# Designing a nanobody against the Cys-tRNA(Pro) deacylase YbaK/EbsC

The target, YbaK/EbsC from Actinomycetes: MTDQQPSNPALDALAASGLDYRIVRHGRVNSLEEAAKARGVEPGRIVKSMVVKTGDTYGLVLVPGLRKISWPKFRAALGVNKAAMPQADEARELTGFERGTITPFGTKTKLPVIADSHIGPGEVSIGAGEHGVTALLDAQAMFDYLGARVIDVTDEE

The starting nanobody (both chains are numbered sequentially): DVQLVESGGGLVQAGGSLRLSCAASGFAFFFSVMYWGRQAPGKGREWVSGIDSNGRTTAYASSVKGRFTISRDNAKNTLYLQMNNLKPEDTALYYCVKVPSFELIENPLPIEDDYWGQGTQVTVSS

All structures and outcomes here are computational predictions, judged at the binding interface rather than measured.

## 1. What does Phe30Leu do to predicted binding?

Phe30, in the binder's CDR1, rests against target Pro112, Ile114 and Arg149. The mutation is predicted to impair binding, so the starting design remains the parent sequence. Leucine keeps Ile114 and Arg149 but trades Pro112 for target Leu78, suggesting that a flat ring spans this surface better than a smaller, branched chain.

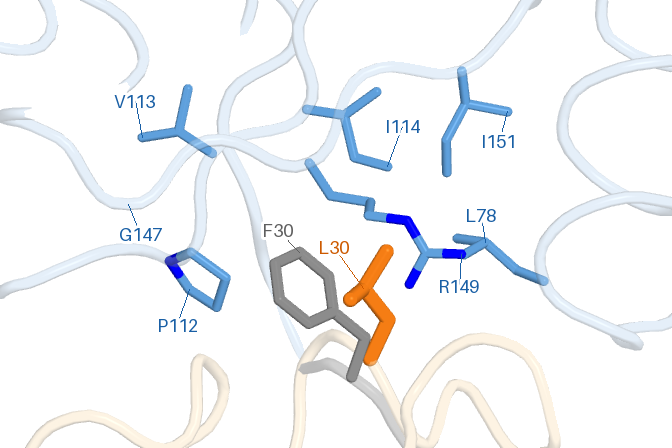
Phe30Leu near target Leu78, Pro112, Ile114 and Arg149, with the old side chain gray, the new one orange and target residues blue. Throughout, dashed lines are the polar contacts of just the one model drawn; the text follows the consensus of the predictions, so the two can differ.

## 2. How does Glu112Pro fare?

The binder's Glu112, in CDR3, has no lasting contact with the target. Predicted binding is improved, and this candidate becomes the parent sequence. Proline makes no lasting contact either, but binder Phe30 now also meets target Val113. Stiffening the loop or removing a charge may help indirectly, though the contacts cannot say which.

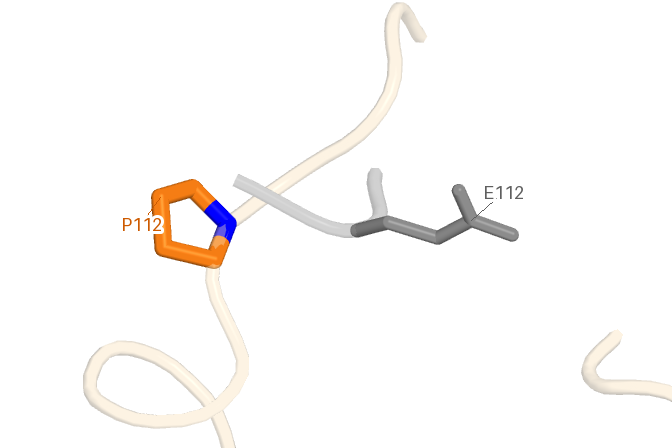
Glu112Pro, with the old binder overlaid on the new pose and no target residue near enough to show.

## 3. What follows from Arg56Asn?

Arg56, in the binder's CDR2, hydrogen-bonds to the backbone of target Asp144 and Tyr145, in a helix. Predicted binding is reduced, and arginine stays. Asparagine holds no stable contact, probably because it is too short to reach the helix.

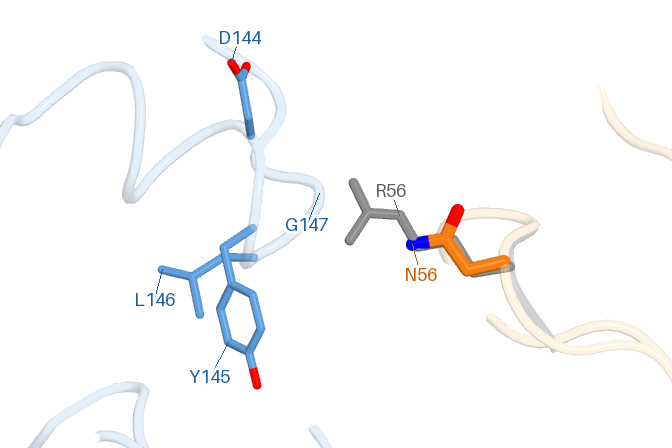
Arg56Asn beside target Asp144, Tyr145, Leu146 and Gly147.

## 4. What is the effect of Phe31Val?

The binder's Phe31, in CDR1, nestles among target strand residues Thr54, Thr57, Tyr58, Gly59 and Ile114, helix residues Phe74 and Leu78, and loop residue Pro112. Valine is predicted to impair binding severely and is dropped. The candidate has no reliable docked position, so its contacts are unknown. A small side chain would probably leave much of this largely nonpolar pocket empty.

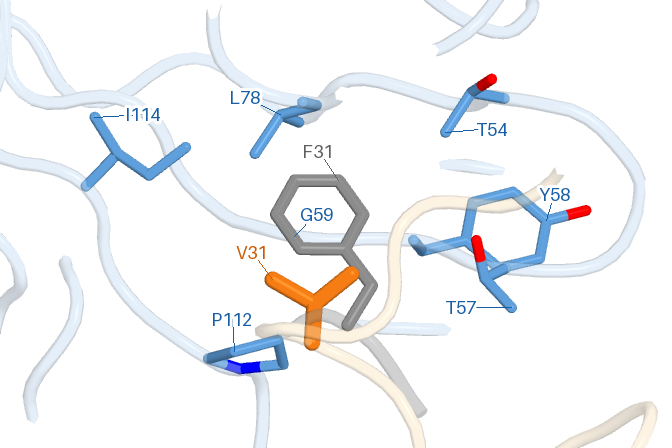
Phe31Val, overlaid on the earlier design's pose, among target Thr54, Tyr58, Leu78, Pro112 and Ile114.

## 5. How do Arg56Trp and Ser101Lys fare together?

Binder Arg56 bonds to the backbone of target Asp144 and Tyr145, while Ser101, in CDR3, hydrogen-bonds to the backbone of target Asp56. The pair is predicted to improve binding, and both enter the parent sequence.

Tryptophan lies against target Tyr145, Leu146 and Gly147. Lysine finds no steady partner, and binder Tyr115 loses its hydrogen bond to target Asp56. The indole's broad surface may outweigh the lost bonds, but neither mutation is tested alone.

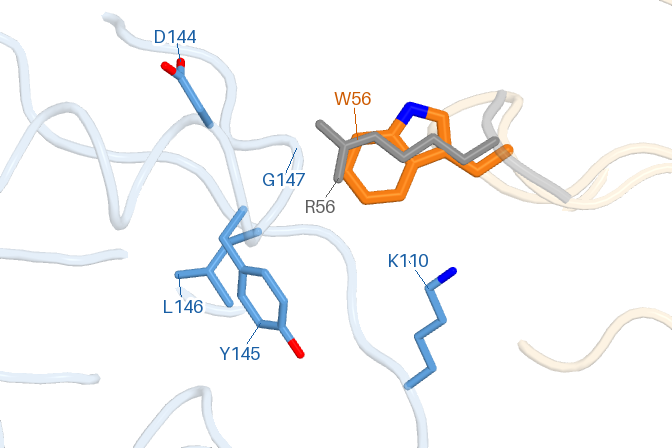
Arg56Trp near target Lys110, Asp144, Tyr145, Leu146 and Gly147.

## 6. What happens with Phe30Leu plus Ser53Lys?

Binder Phe30 covers target Pro112, Val113, Ile114 and Arg149, and Ser53, in CDR2, also touches that proline. Predicted binding is greatly reduced, and neither mutation is kept. No trustworthy model of the complex emerges. A long, charged lysine might crowd the proline just as leucine withdraws from it, but this is conjecture.

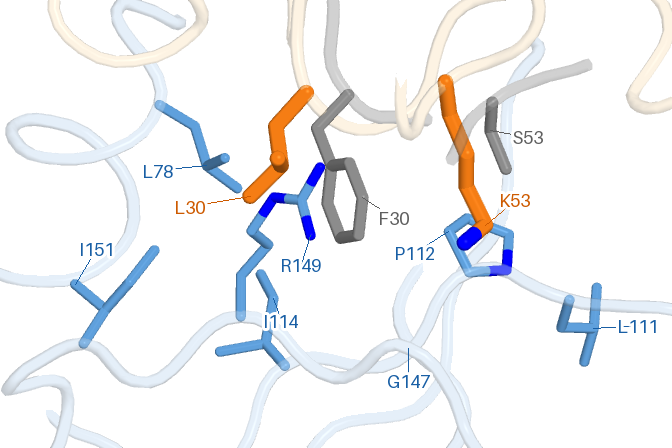
Phe30Leu and Ser53Lys near target Leu78, Pro112, Ile114 and Arg149.

## 7. Where does Phe27Leu lead?

Phe27, in the binder's CDR1, only grazes target Leu78, Gly79 and Val80. The mutation is predicted to impair binding and is set aside. Leucine grazes the same residues, so the contacts do not explain the loss. The ring may help support CDR1 itself.

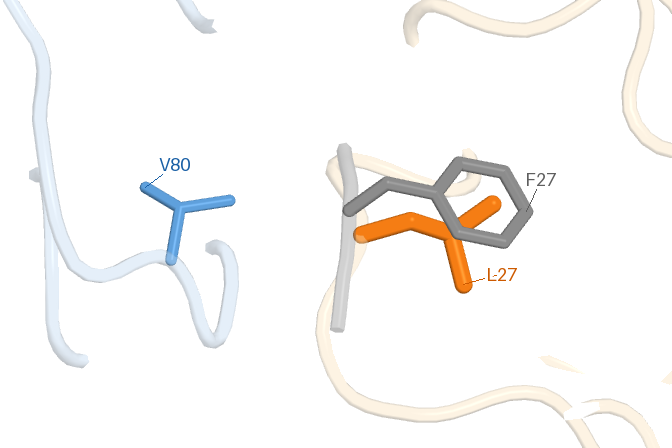
Phe27Leu beside target Val80.

## 8. How does Phe30Tyr compare?

This mutation adds a hydroxyl to the binder ring lying on target Pro112, Val113, Ile114 and Arg149. Predicted binding is reduced, so phenylalanine stays.

Tyrosine still packs against all but Val113 and hydrogen-bonds to the backbone of target Val113 and Gly147. Binder Tyr115 also regains its bond to target Asp56. These gains may not repay the cost of stripping water from the hydroxyl and fitting it in.

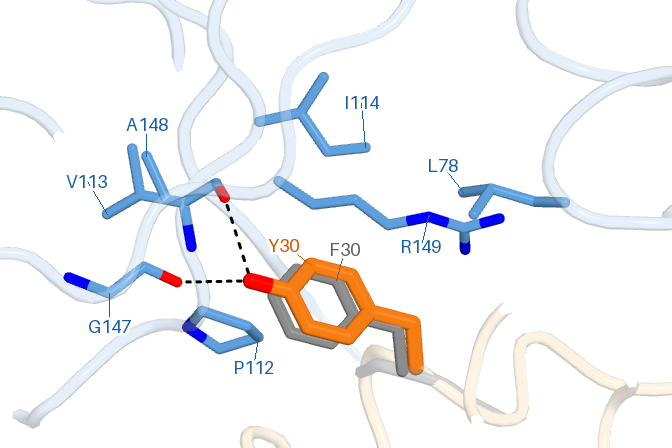
Phe30Tyr near target Pro112, Val113, Ile114, Gly147 and Arg149.

## 9. What does Phe31Trp bring?

Binder Phe31 occupies the pocket that includes target Tyr58, Phe74, Leu78 and Ile114. Predicted binding is sharply reduced, and the parent sequence stands. As with valine, the candidate cannot be placed with confidence. Losses with both a smaller and a larger residue suggest a pocket closely matched to phenylalanine.

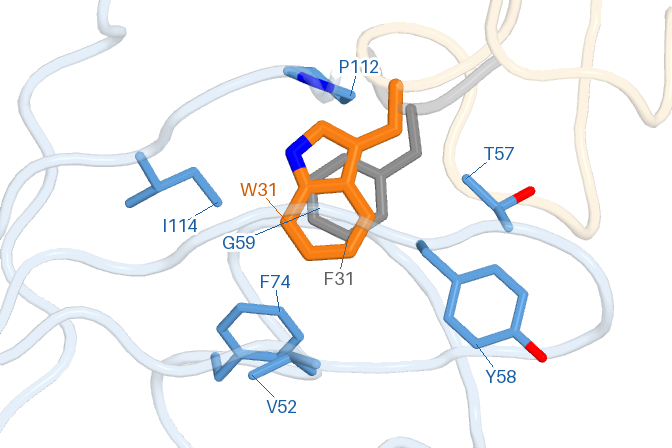
Phe31Trp among target Val52, Tyr58, Phe74, Pro112 and Ile114.

## 10. What does Phe30Leu do in the current parent sequence?

The binder now carries Glu112Pro, Arg56Trp and Ser101Lys, and its Phe30 contacts target Pro112, Val113, Ile114 and Arg149. Leucine is again predicted to impair binding and is not adopted. It leaves Pro112 and Val113 and touches target Leu78, apparently a poorer fit. The loss is milder than in candidate 6, which implies that Ser53Lys adds to the damage there.

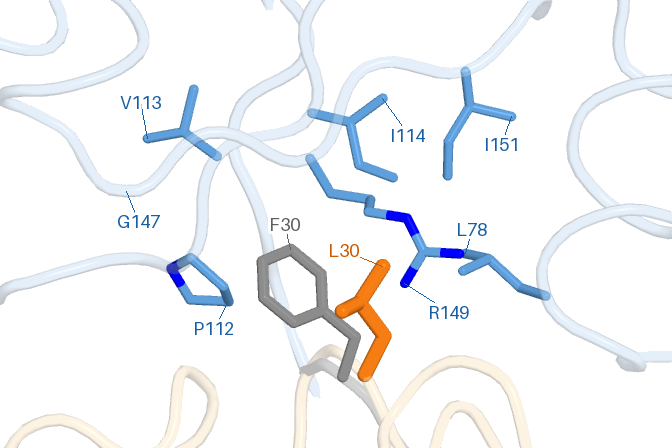
Phe30Leu near target Leu78, Pro112, Val113, Ile114 and Arg149.

## 11. What comes of Phe27Val with Pro100Leu?

Binder Phe27 brushes target Leu78, Gly79 and Val80, while Pro100, in CDR3, skims target Asp56. Together the mutations are predicted to impair binding strongly, and both are discarded. Valine keeps the same faint contacts, and leucine presses against Asp56, which does not explain so large a loss. Altered loop shapes could, but the two effects cannot be separated.

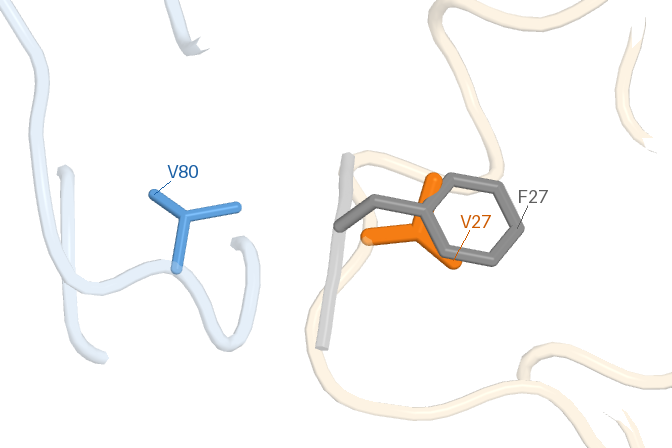
Phe27Val beside target Val80.

## 12. How does Phe102Gln affect the interface?

Phe102, in the binder's CDR3, leans on target Tyr58, Leu94 and Thr109. Predicted binding is improved, and glutamine joins the parent sequence. It gives up Leu94 and Thr109, lies along target Thr57 and Tyr58, and hydrogen-bonds to the Tyr58 backbone. A neutral amide probably suits this strand because it can pair with backbone groups that a phenyl ring cannot.

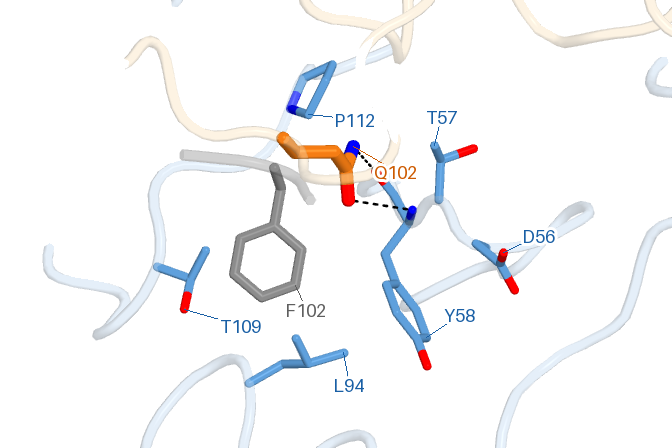
Phe102Gln near target Thr57, Tyr58, Leu94 and Thr109.

## 13. What is the result of Phe30Glu?

Binder Phe30 touches the target's nonpolar Pro112, Val113 and Ile114 as well as the positively charged Arg149. Glutamate is predicted to impair binding heavily and is not retained. It forms a salt bridge with Arg149 and touches target Leu78, but leaves the other partners, and binder framework residue Asn74 stops packing against Arg149. The charge pair seems a poor exchange for the lost nonpolar contact.

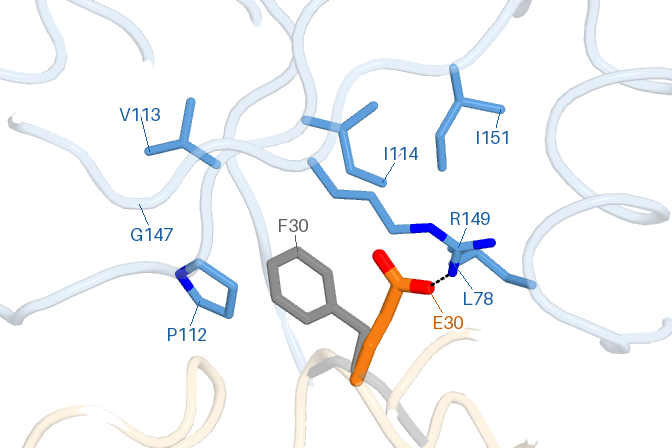
Phe30Glu near target Leu78, Pro112, Ile114 and Arg149.

## 14. What about Gly26Lys?

Gly26, in the binder's CDR1, makes only glancing contact with target Gly79. Predicted binding is essentially unchanged, and the parent sequence keeps glycine. Lysine's contact is just as faint, so its side chain probably sits mostly in solvent.

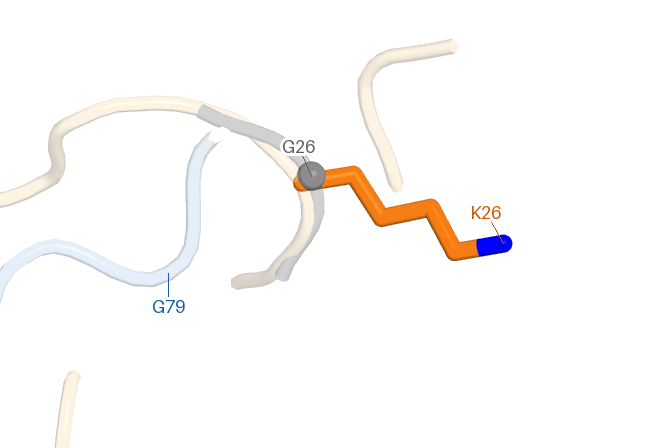
Gly26Lys beside target Gly79.

## 15. How does Pro100Phe turn out?

The binder's Pro100 just reaches Asp56, in a target loop. With phenylalanine, predicted binding stays about the same, and proline is retained. The ring settles against Asp56, but a charged residue likely offers it little hydrophobic reward. This tolerance hints that Phe27Val matters in candidate 11, although leucine at binder position 100 is never tested alone.

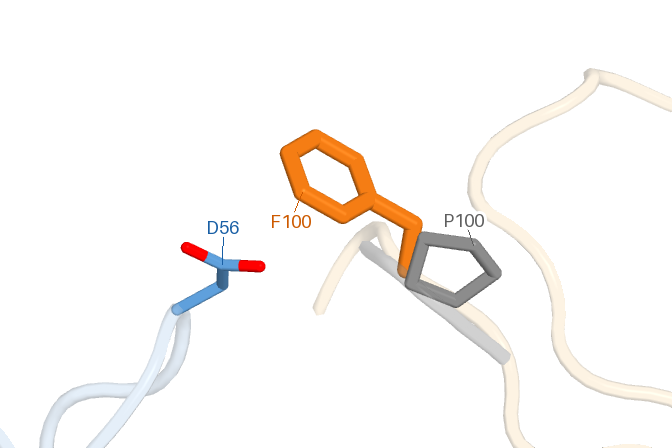
Pro100Phe beside target Asp56.

## 16. What do Ser32Ile and Pro100Ser do as a pair?

Binder Ser32, in CDR1, lightly touches target Thr57, as Pro100 does target Asp56. Predicted binding is reduced, and neither mutation goes forward. Isoleucine packs against Thr57, the new serine has no persistent contact, and binder Ser53 loses its contact with target Pro112. The binder may sit a little differently, and either mutation could be responsible.

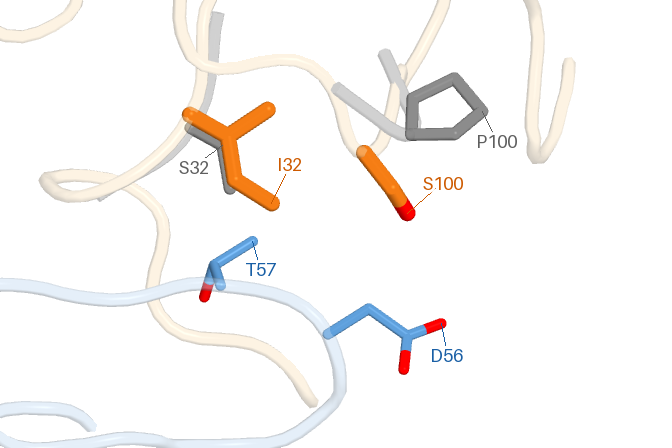
Ser32Ile and Pro100Ser near target Asp56 and Thr57.

## 17. How does Gln102Lys change things?

Binder Gln102 lies along target Thr57 and Tyr58 and bonds to the Tyr58 backbone. Lysine is predicted to impair binding greatly, so glutamine stays. The new side chain loses the hydrogen bond and touches target Tyr58, Leu94 and Thr109, as phenylalanine does. It probably suffers both from the missing bond and from bringing a charge to uncharged neighbors.

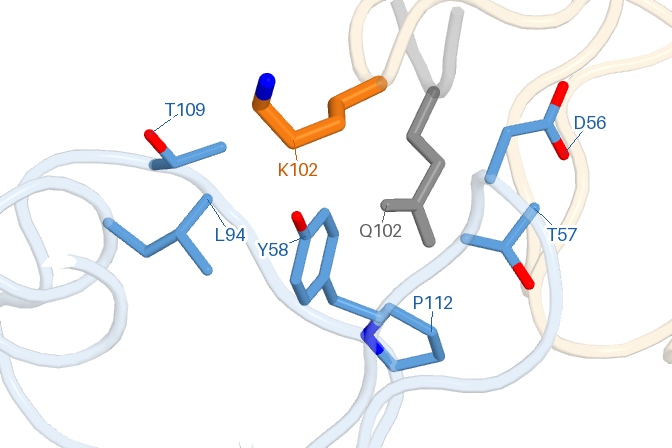
Gln102Lys near target Thr57, Tyr58, Leu94 and Thr109.

## What does this target want from a binder?

The best design is candidate 12, which carries Arg56Trp, Ser101Lys, Phe102Gln and Glu112Pro. Its interface is modelled with confidence, and its predicted binding is greatly improved over the start.

Its sequence: DVQLVESGGGLVQAGGSLRLSCAASGFAFFFSVMYWGRQAPGKGREWVSGIDSNGWTTAYASSVKGRFTISRDNAKNTLYLQMNNLKPEDTALYYCVKVPKQELIENPLPIPDDYWGQGTQVTVSS

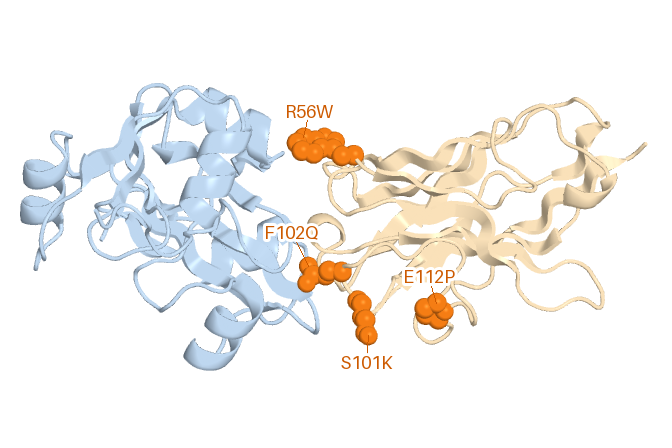
The final complex, with the target pale blue, the binder pale orange and side chains that differ from the start as orange spheres.

The predictions favor two CDR1 phenylalanines at the heart of the interface. Binder Phe31 fills the pocket between the target's strands and the helix bearing Phe74 and Leu78, while Phe30 covers target Pro112, Val113, Ile114 and Arg149.

Around them, the predictions favor a neutral hydrogen-bonding glutamine at binder position 102, facing the target's Tyr58 backbone, and a side chain at binder position 56 long enough to reach the helix around target Tyr145. Tryptophan serves there, though it is only tested alongside Ser101Lys. Binder Phe27 and Pro112 are also preferred despite little or no target contact, and a small Ser53 looks safer than lysine. The salt bridge from binder Asp52 to target Lys110 is present in both the starting and final designs but is untested.

The predictions argue against resizing binder Phe31, replacing Phe30 even to gain hydrogen bonds or a salt bridge, shrinking Phe27, or placing asparagine at position 56 or lysine at 102. Added bulk at binder positions 26 and 100 brings no predicted gain.